The target was a putative lipoprotein from Bacillales, possibly a single domain of it.

Target sequence: MRFASICFLFLLLAGCSKELDYTEVELNSAGKDVQEFIHKVRKDNGYYLFMDGEDTYYLFLNGSIAESGETAIHFPDLQIEAQQDVLKLSVRESRVAGDSTEIGPKSAVLYRIQKDRSYDTLLLEVNGEETSFDGIGM

Starting nanobody, numbered sequentially along the chain: QVQLVESGGGLVQPGGSLRLSCAASGFTFSDAVMNWYRQVPGQGLEWVTSIFRKGLAFYADSVKGRFTVSRDNPKSTVSLQMNSLKPEDTGVYYCMAIGVGNSLIPHWGQGTQVTVSS

Predicted structure:
Amino acid sequence: MRFASICFLFLLLAGCSKELDYTEVELNSAGKDVQEFIHKVRKDNGYYLFMDGEDTYYLFLNGSIAESGETAIHFPDLQIEAQQDVLKLSVRESRVAGDSTEIGPKSAVLYRIQKDRSYDTLLLEVNGEETSFDGIGM
Amino acid sequence: QVQLVESGGGLVQPGGSLRLSCAASGFTFSDAVMNWYRQVPGQGLEWVTSIFRKGLAFYADSVKGRFTVSRDNPKSTVSLQMNSLKPEDTGVYYCMAIGVGNSLIPHWGQGTQVTVSS
């Protein structure tokens, strides 16, 4: 395979190929531009995307803003999957009694998503429902 | 199918004001993040401002305090109020949409010329 031959040549200098991968990260481990973006948007609940170059997305899920007597939103799970030119982000969210008390998954979560290739469509689903990003930064 | 049409550019003296408008069609406007960019003579394309679906706005340092972006989702328009204009604000201003139809490919308008000169 032609790509495999090129990848074999570059193994002497760099990694073989990119892999689709994601991990929860602390805000302070992200670059300065990502931190500034998050600081600006975290005042509002929502689903936020930061496109950091060609290969990396940051997904910020914020449910931490609750008025007195309202429940916070937690994000216990993210699954990502690729099908052809579609990258699907499947977010689980649930409400917790009380104001942002942390007894389980955090109410503000930052994921770093490392892409294996370009995708034409980025589909966000929250609890199985198609949902638009509240903001997209670059 | 997606169409963005800028208007409101023109010639203005330093210290003057202009209001740009961008009319959008062919997509669900309220789902998109809207942006203004400018092409300044002798320089590359420069980000000016972004406005998110619910109205949260971000500005380049060079325009902060002088420019105000707004959106009217029912009318599918985004506007840029430019006050206290300076010669360095001269350029072609472009409207850009991202997040259209779950796509991250930017859609660009044709641009409108702003000239700030005595």

All structures and effects here were computed, not measured.

The first candidate had leucine in place of Phe52, a CDR2 residue that lay against the target's Phe37, Gly135 and Ile136. Relative to the starting design, this made the predicted interaction much weaker. Leucine kept only the Gly135 contact, suggesting that a broad ring was needed to span the helix and strand there.

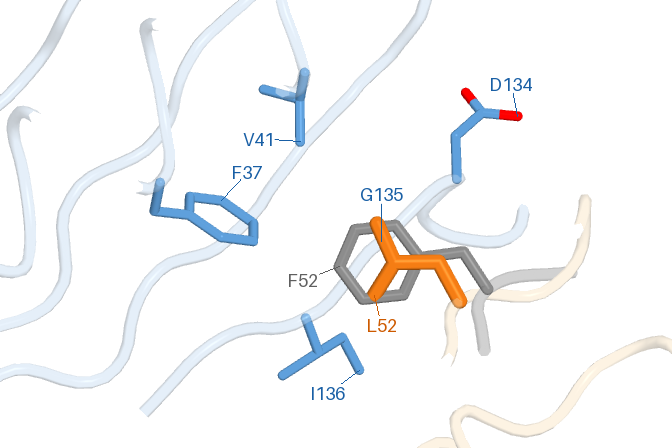
Leucine in place of Phe52 near the target's Phe37, Gly135 and Ile136, with the old side chain gray, the new one orange and target residues blue. Each close-up shows one of several predicted models, with close polar atoms joined by dashes; some don't hold up in repeat predictions, and the text doesn't count them.

Next came aspartates in place of Asn102 and Ser103 in CDR3. Asn102 shared a backbone hydrogen bond with the target's Leu122, while Ser103 grazed its Asp120. With both in place, the binder was predicted to underperform the starting design badly. The backbone bond survived, but Asp102 sat close to the target's Glu130, so repulsion between acids probably contributed.

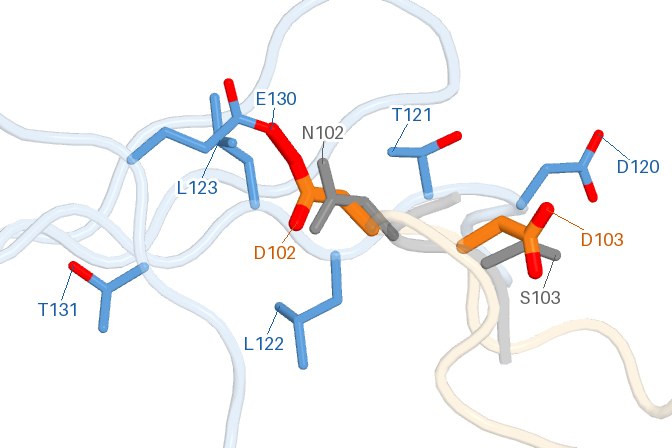
Aspartates in place of Asn102 and Ser103, with the target's Asp120, Leu122 and Glu130.

Another candidate had lysine in place of Arg53 and tyrosine in place of Ile105. Arg53 in CDR2 touched the target's Ser132 and formed a salt bridge with Asp134; Ile105 in CDR3 only brushed Asp120. In the prediction, this variant performed on par with the starting design. Lysine kept the bridge and hydrogen-bonded to Ser132, while tyrosine found no lasting contact. Either positive side chain apparently served at 53.

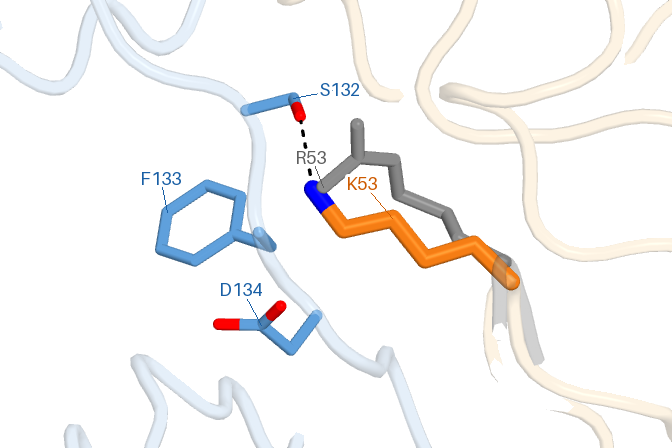
Lysine in place of Arg53, with the target's Ser132 and Asp134.

Threonine in place of Asp31, a CDR1 residue resting on the target's Ser132, was then paired with valine in place of Phe52, the ring beside its Phe37. The pair worsened predicted binding greatly. The binder could not be placed reliably, leaving no contacts to interpret, though losing the ring was a plausible cause.

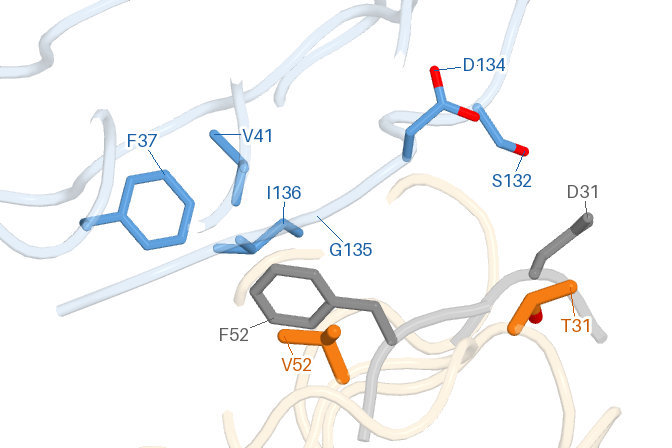
Valine in place of Phe52 and threonine in place of Asp31, with the target's Phe37, Ser132 and Ile136.

Phenylalanine was tried in place of Leu104, which reached from CDR3 into a hydrophobic patch formed by the target's Leu49, Met51, Tyr57 and Leu122. The modelled interaction became much weaker. The ring gained Phe133 and Ile136 but lost Tyr57, and was perhaps too bulky to settle where leucine had.

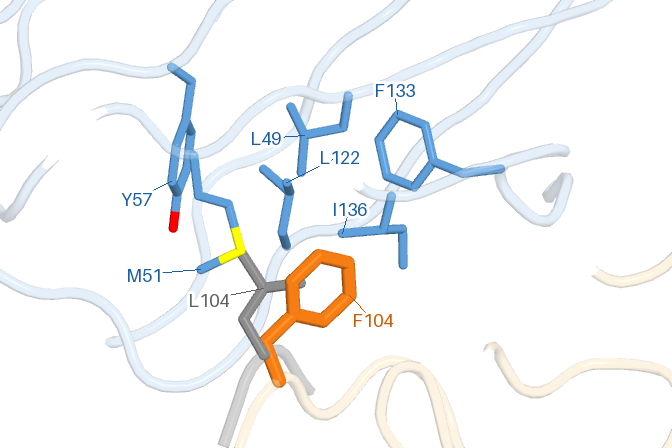
Phenylalanine in place of Leu104, among the target's Leu49, Met51, Tyr57 and Leu122.

The next candidate had aspartate in place of both Phe52, with its nonpolar contacts, and Gly101, a CDR3 residue with no stable contact. It was predicted to fall far short of the starting design. No dependable arrangement emerged. A charge against the target's Phe37 and Ile136 would likely be costly, but the substitutions could not be judged separately.

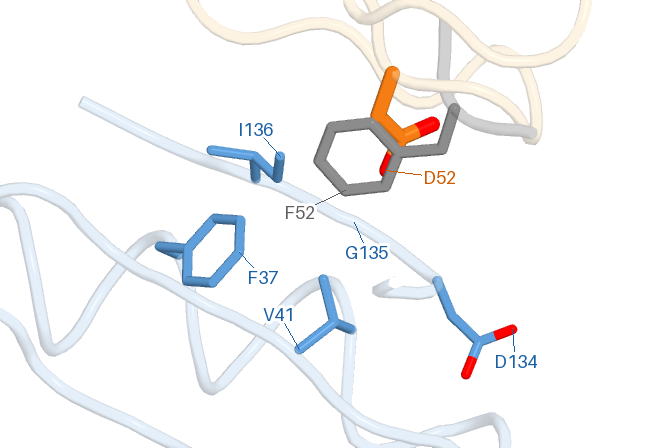
Aspartate in place of Phe52, with the target's Phe37, Gly135 and Ile136.

Aspartate in place of Ser103 returned, now with leucine in place of Ile105; both original residues skimmed the target's Asp120. This variant performed worse than the starting design in the prediction. Asp103 still only grazed Asp120, and Leu105 had no regular partner. Neighboring acids may have repelled each other, but such slight contacts explained little.

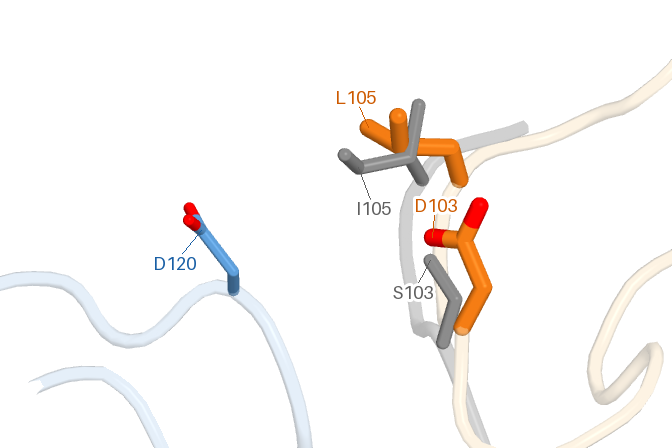
Aspartate in place of Ser103 and leucine in place of Ile105, with the target's Asp120.

Then came phenylalanine in place of Val33 and isoleucine in place of Phe58. Val33 in CDR1 touched the target's Gly135 and Ile136, and Phe58 in CDR2 leaned on its Lys40. The pair improved predicted binding, giving the best design so far, and both were carried forward. Phe33 extended over the target's Phe133 and Asp134, and Ile58 added Phe37. The binder's Trp47 and the backbone of its Tyr59 engaged Lys40. Its Phe52 left Ile136, while Arg53 traded the salt bridge for a hydrogen bond to the target's Phe133 backbone. Broader coverage of helix and strand probably outweighed those losses, though neither substitution could be credited alone.

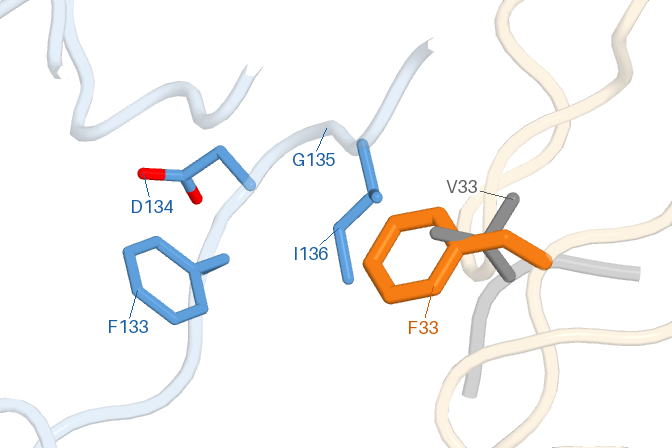
Phenylalanine in place of Val33, along the target's Phe133, Asp134, Gly135 and Ile136.

Leucine in place of Phe52 was tested on this new background, where the ring met the target's Phe37, Val41 and Gly135. Relative to the best design so far, it made the predicted interaction much weaker. Again only Gly135 remained in contact, suggesting that leucine could not reach the helix.

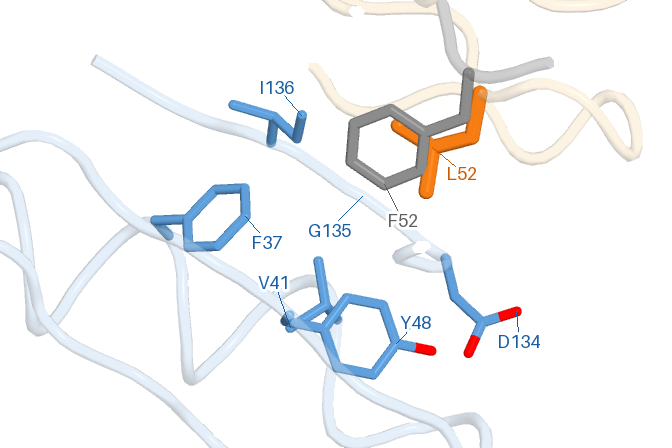
Leucine in place of Phe52, with the target's Phe37, Val41 and Gly135.

The following candidate had lysine in place of Leu56, a CDR2 residue now just within reach of the target's Asp44. It was predicted to outperform the best design so far, and the lysine was kept. Lys56 lay against Asp44 and formed a salt bridge with it, which likely accounted for the gain even though the binder's Phe52 lost touch with Phe37.

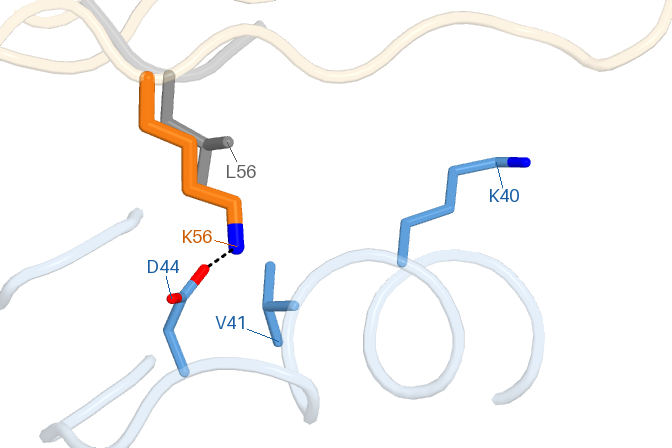
Lysine in place of Leu56, with the target's Lys40, Val41 and Asp44.

Lysine in place of Tyr59 was combined with tryptophan in place of Gly99. Tyr59 in CDR2 bonded through its backbone to the target's Lys40, and Gly99 in CDR3 lightly touched Ile136. The variant's computed performance was on par with the best design so far, and it was not retained. The backbone bond persisted, and tryptophan spread across the target's Leu122, Phe133 and Ile136. There seemed to be room at 99, but the pair brought no net benefit.

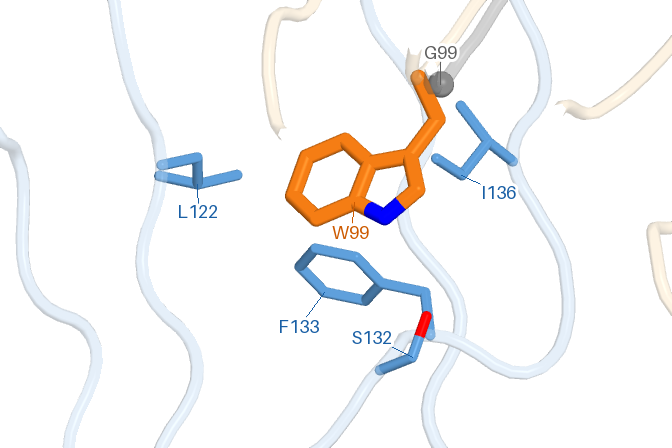
Tryptophan in place of Gly99, with the target's Leu122, Phe133 and Ile136.

Serine in place of Ile58 came with phenylalanine in place of Ile98. Ile58 contacted the target's Phe37 and Lys40, while Ile98 in CDR3 sat against Met51 and Ile136. These substitutions worsened predicted binding sharply. The complex was too uncertain to read; lost hydrophobic contact at 58, crowding at 98, or both could have been responsible.

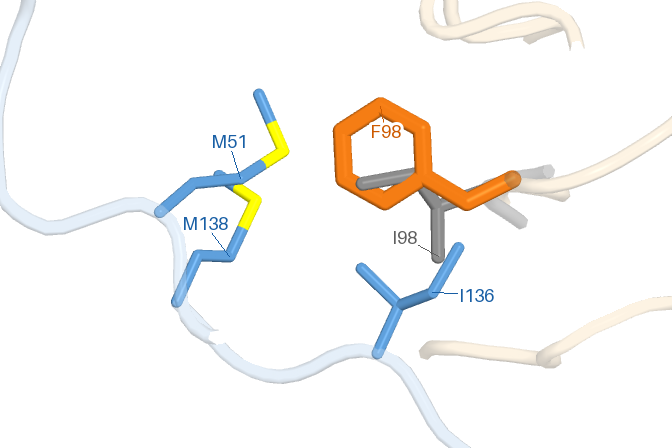
Phenylalanine in place of Ile98, with the target's Met51, Ile136 and Met138.

Next were proline in place of Ile98 and valine in place of Leu104, two residues flanking the target's Met51, with Leu104 also reaching Leu49, Tyr57 and Leu122. The predicted interaction was neither stronger nor weaker, so the best design so far stood. Proline touched the target's Ile136 and Met138. Valine gave up Leu49 and Tyr57 but gained Thr121 and a backbone hydrogen bond with Asp120, which may have compensated.

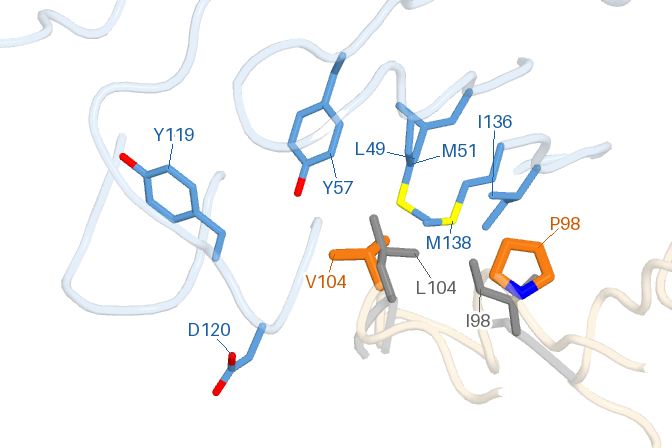
Valine in place of Leu104 and proline in place of Ile98, with the target's Met51, Asp120, Ile136 and Met138.

Another candidate had tyrosine in place of Phe52, then against the target's Val41 and Gly135, and arginine in place of Gly99, at the edge of Ile136. It was predicted to underperform the best design so far by a wide margin. Tyrosine kept both contacts and arginine held none, so the contacts did not explain the drop. A poorly accommodated hydroxyl or an unpaired charge was possible.

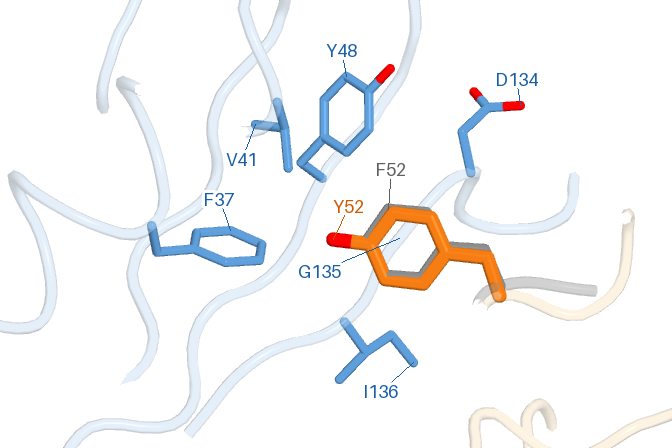
Tyrosine in place of Phe52, with the target's Phe37, Val41 and Gly135.

Valine in place of Tyr59, whose backbone bonded to the target's Lys40, was paired with leucine in place of Ile98, the neighbor of its Met51 and Ile136. In the prediction, this variant performed on par with the best design so far and was set aside. Val59 preserved the bond and Leu98 added the target's Met138, while the binder's Asn102 lost its backbone bond to Leu122. Gains and losses may have canceled.

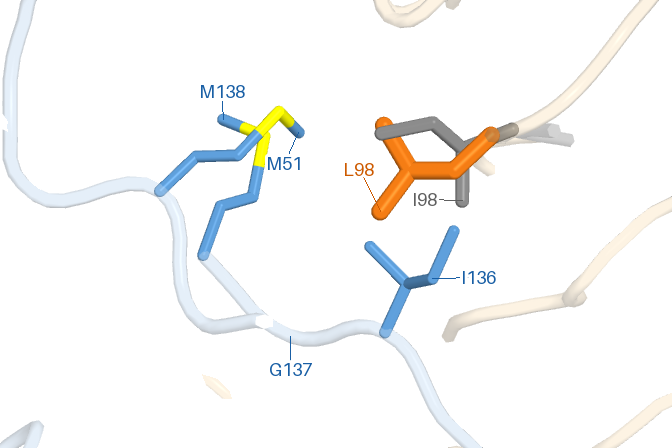
Leucine in place of Ile98, with the target's Met51, Ile136 and Met138.

Tyrosine in place of Phe33 was tried with glutamate in place of Lys56. Phe33 covered the target's Asp134, Gly135 and Ile136, and Lys56 paired with its Asp44. Predicted binding stayed about the same, and neither substitution was kept. Tyr33 hydrogen-bonded to the target's Phe133 backbone. Glu56 sat near the like-charged Asp44 but formed a salt bridge with the target's Lys43. These new bonds may have offset the lost one.

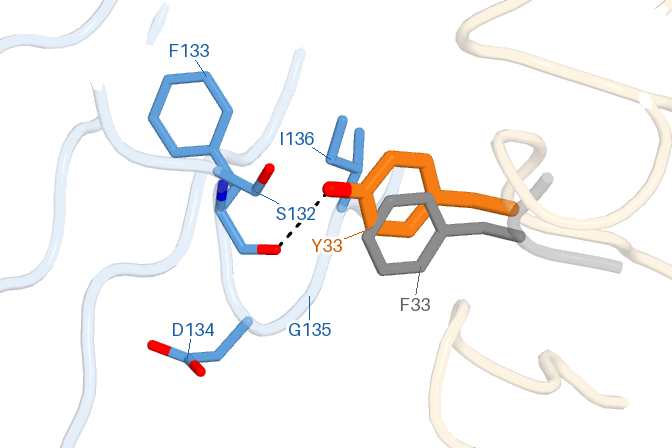
Tyrosine in place of Phe33, with the target's Phe133, Gly135 and Ile136.

Histidine in place of Phe33, on the target's Asp134 to Ile136 stretch, was then combined with phenylalanine in place of Tyr59, the backbone partner of its Lys40. Relative to the best design so far, the pair made the predicted interaction stronger, and both were kept. His33 hydrogen-bonded to the target's Phe133 backbone while retaining Gly135 and Ile136. Phe59 preserved its bond, and the binder's Phe52 regained Phe37. A compact polar ring may have suited the strand, but Tyr33 had made the same bond without a net gain, and neither substitution was tested alone.

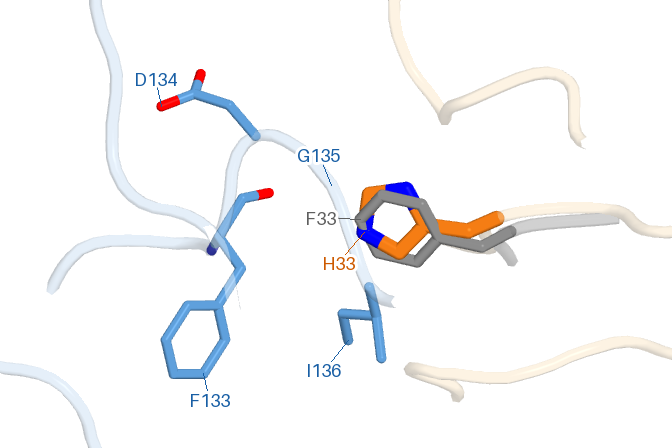
Histidine in place of Phe33, with the target's Phe133, Gly135 and Ile136.

That candidate was the best overall, carrying His33, Lys56, Ile58 and Phe59. It was predicted to bind far better than the starting design, with a confidently modelled interface.

Final sequence: QVQLVESGGGLVQPGGSLRLSCAASGFTFSDAHMNWYRQVPGQGLEWVTSIFRKGKAIFADSVKGRFTVSRDNPKSTVSLQMNSLKPEDTGVYYCMAIGVGNSLIPHWGQGTQVTVSS

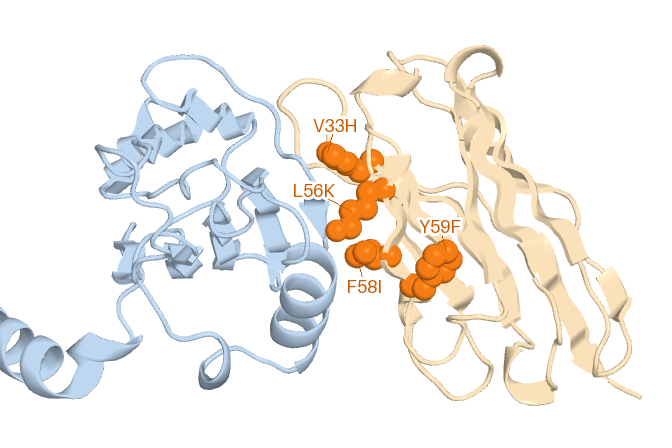
The final complex, with the target pale blue, the binder pale orange and side chains that differ from the start as orange spheres.

The predictions favored a binder that covered the target's helix at Phe37 to Val41, its strand at Gly135 and Ile136, and the hydrophobic patch around Met51 and Leu122. On the binder, they favored phenylalanine at 52, where every candidate with a replacement fared far worse, and modest nonpolar side chains at 58, 98 and 104. Position 33 suited a ring, with histidine bonding to the target's Phe133 backbone in the best design. Lysine at 56 gave a predicted gain opposite the target's Asp44, although glutamate was tolerated alongside Tyr33. Position 53 accepted arginine or lysine, and 59, which bonded through its backbone, accepted varied side chains.

The predictions argued against phenylalanine at 104. Less certainly, since these came in pairs, they also disfavored serine at 58, phenylalanine at 98, arginine at 99, and acids at 102 and 103 near the target's Glu130 and Asp120.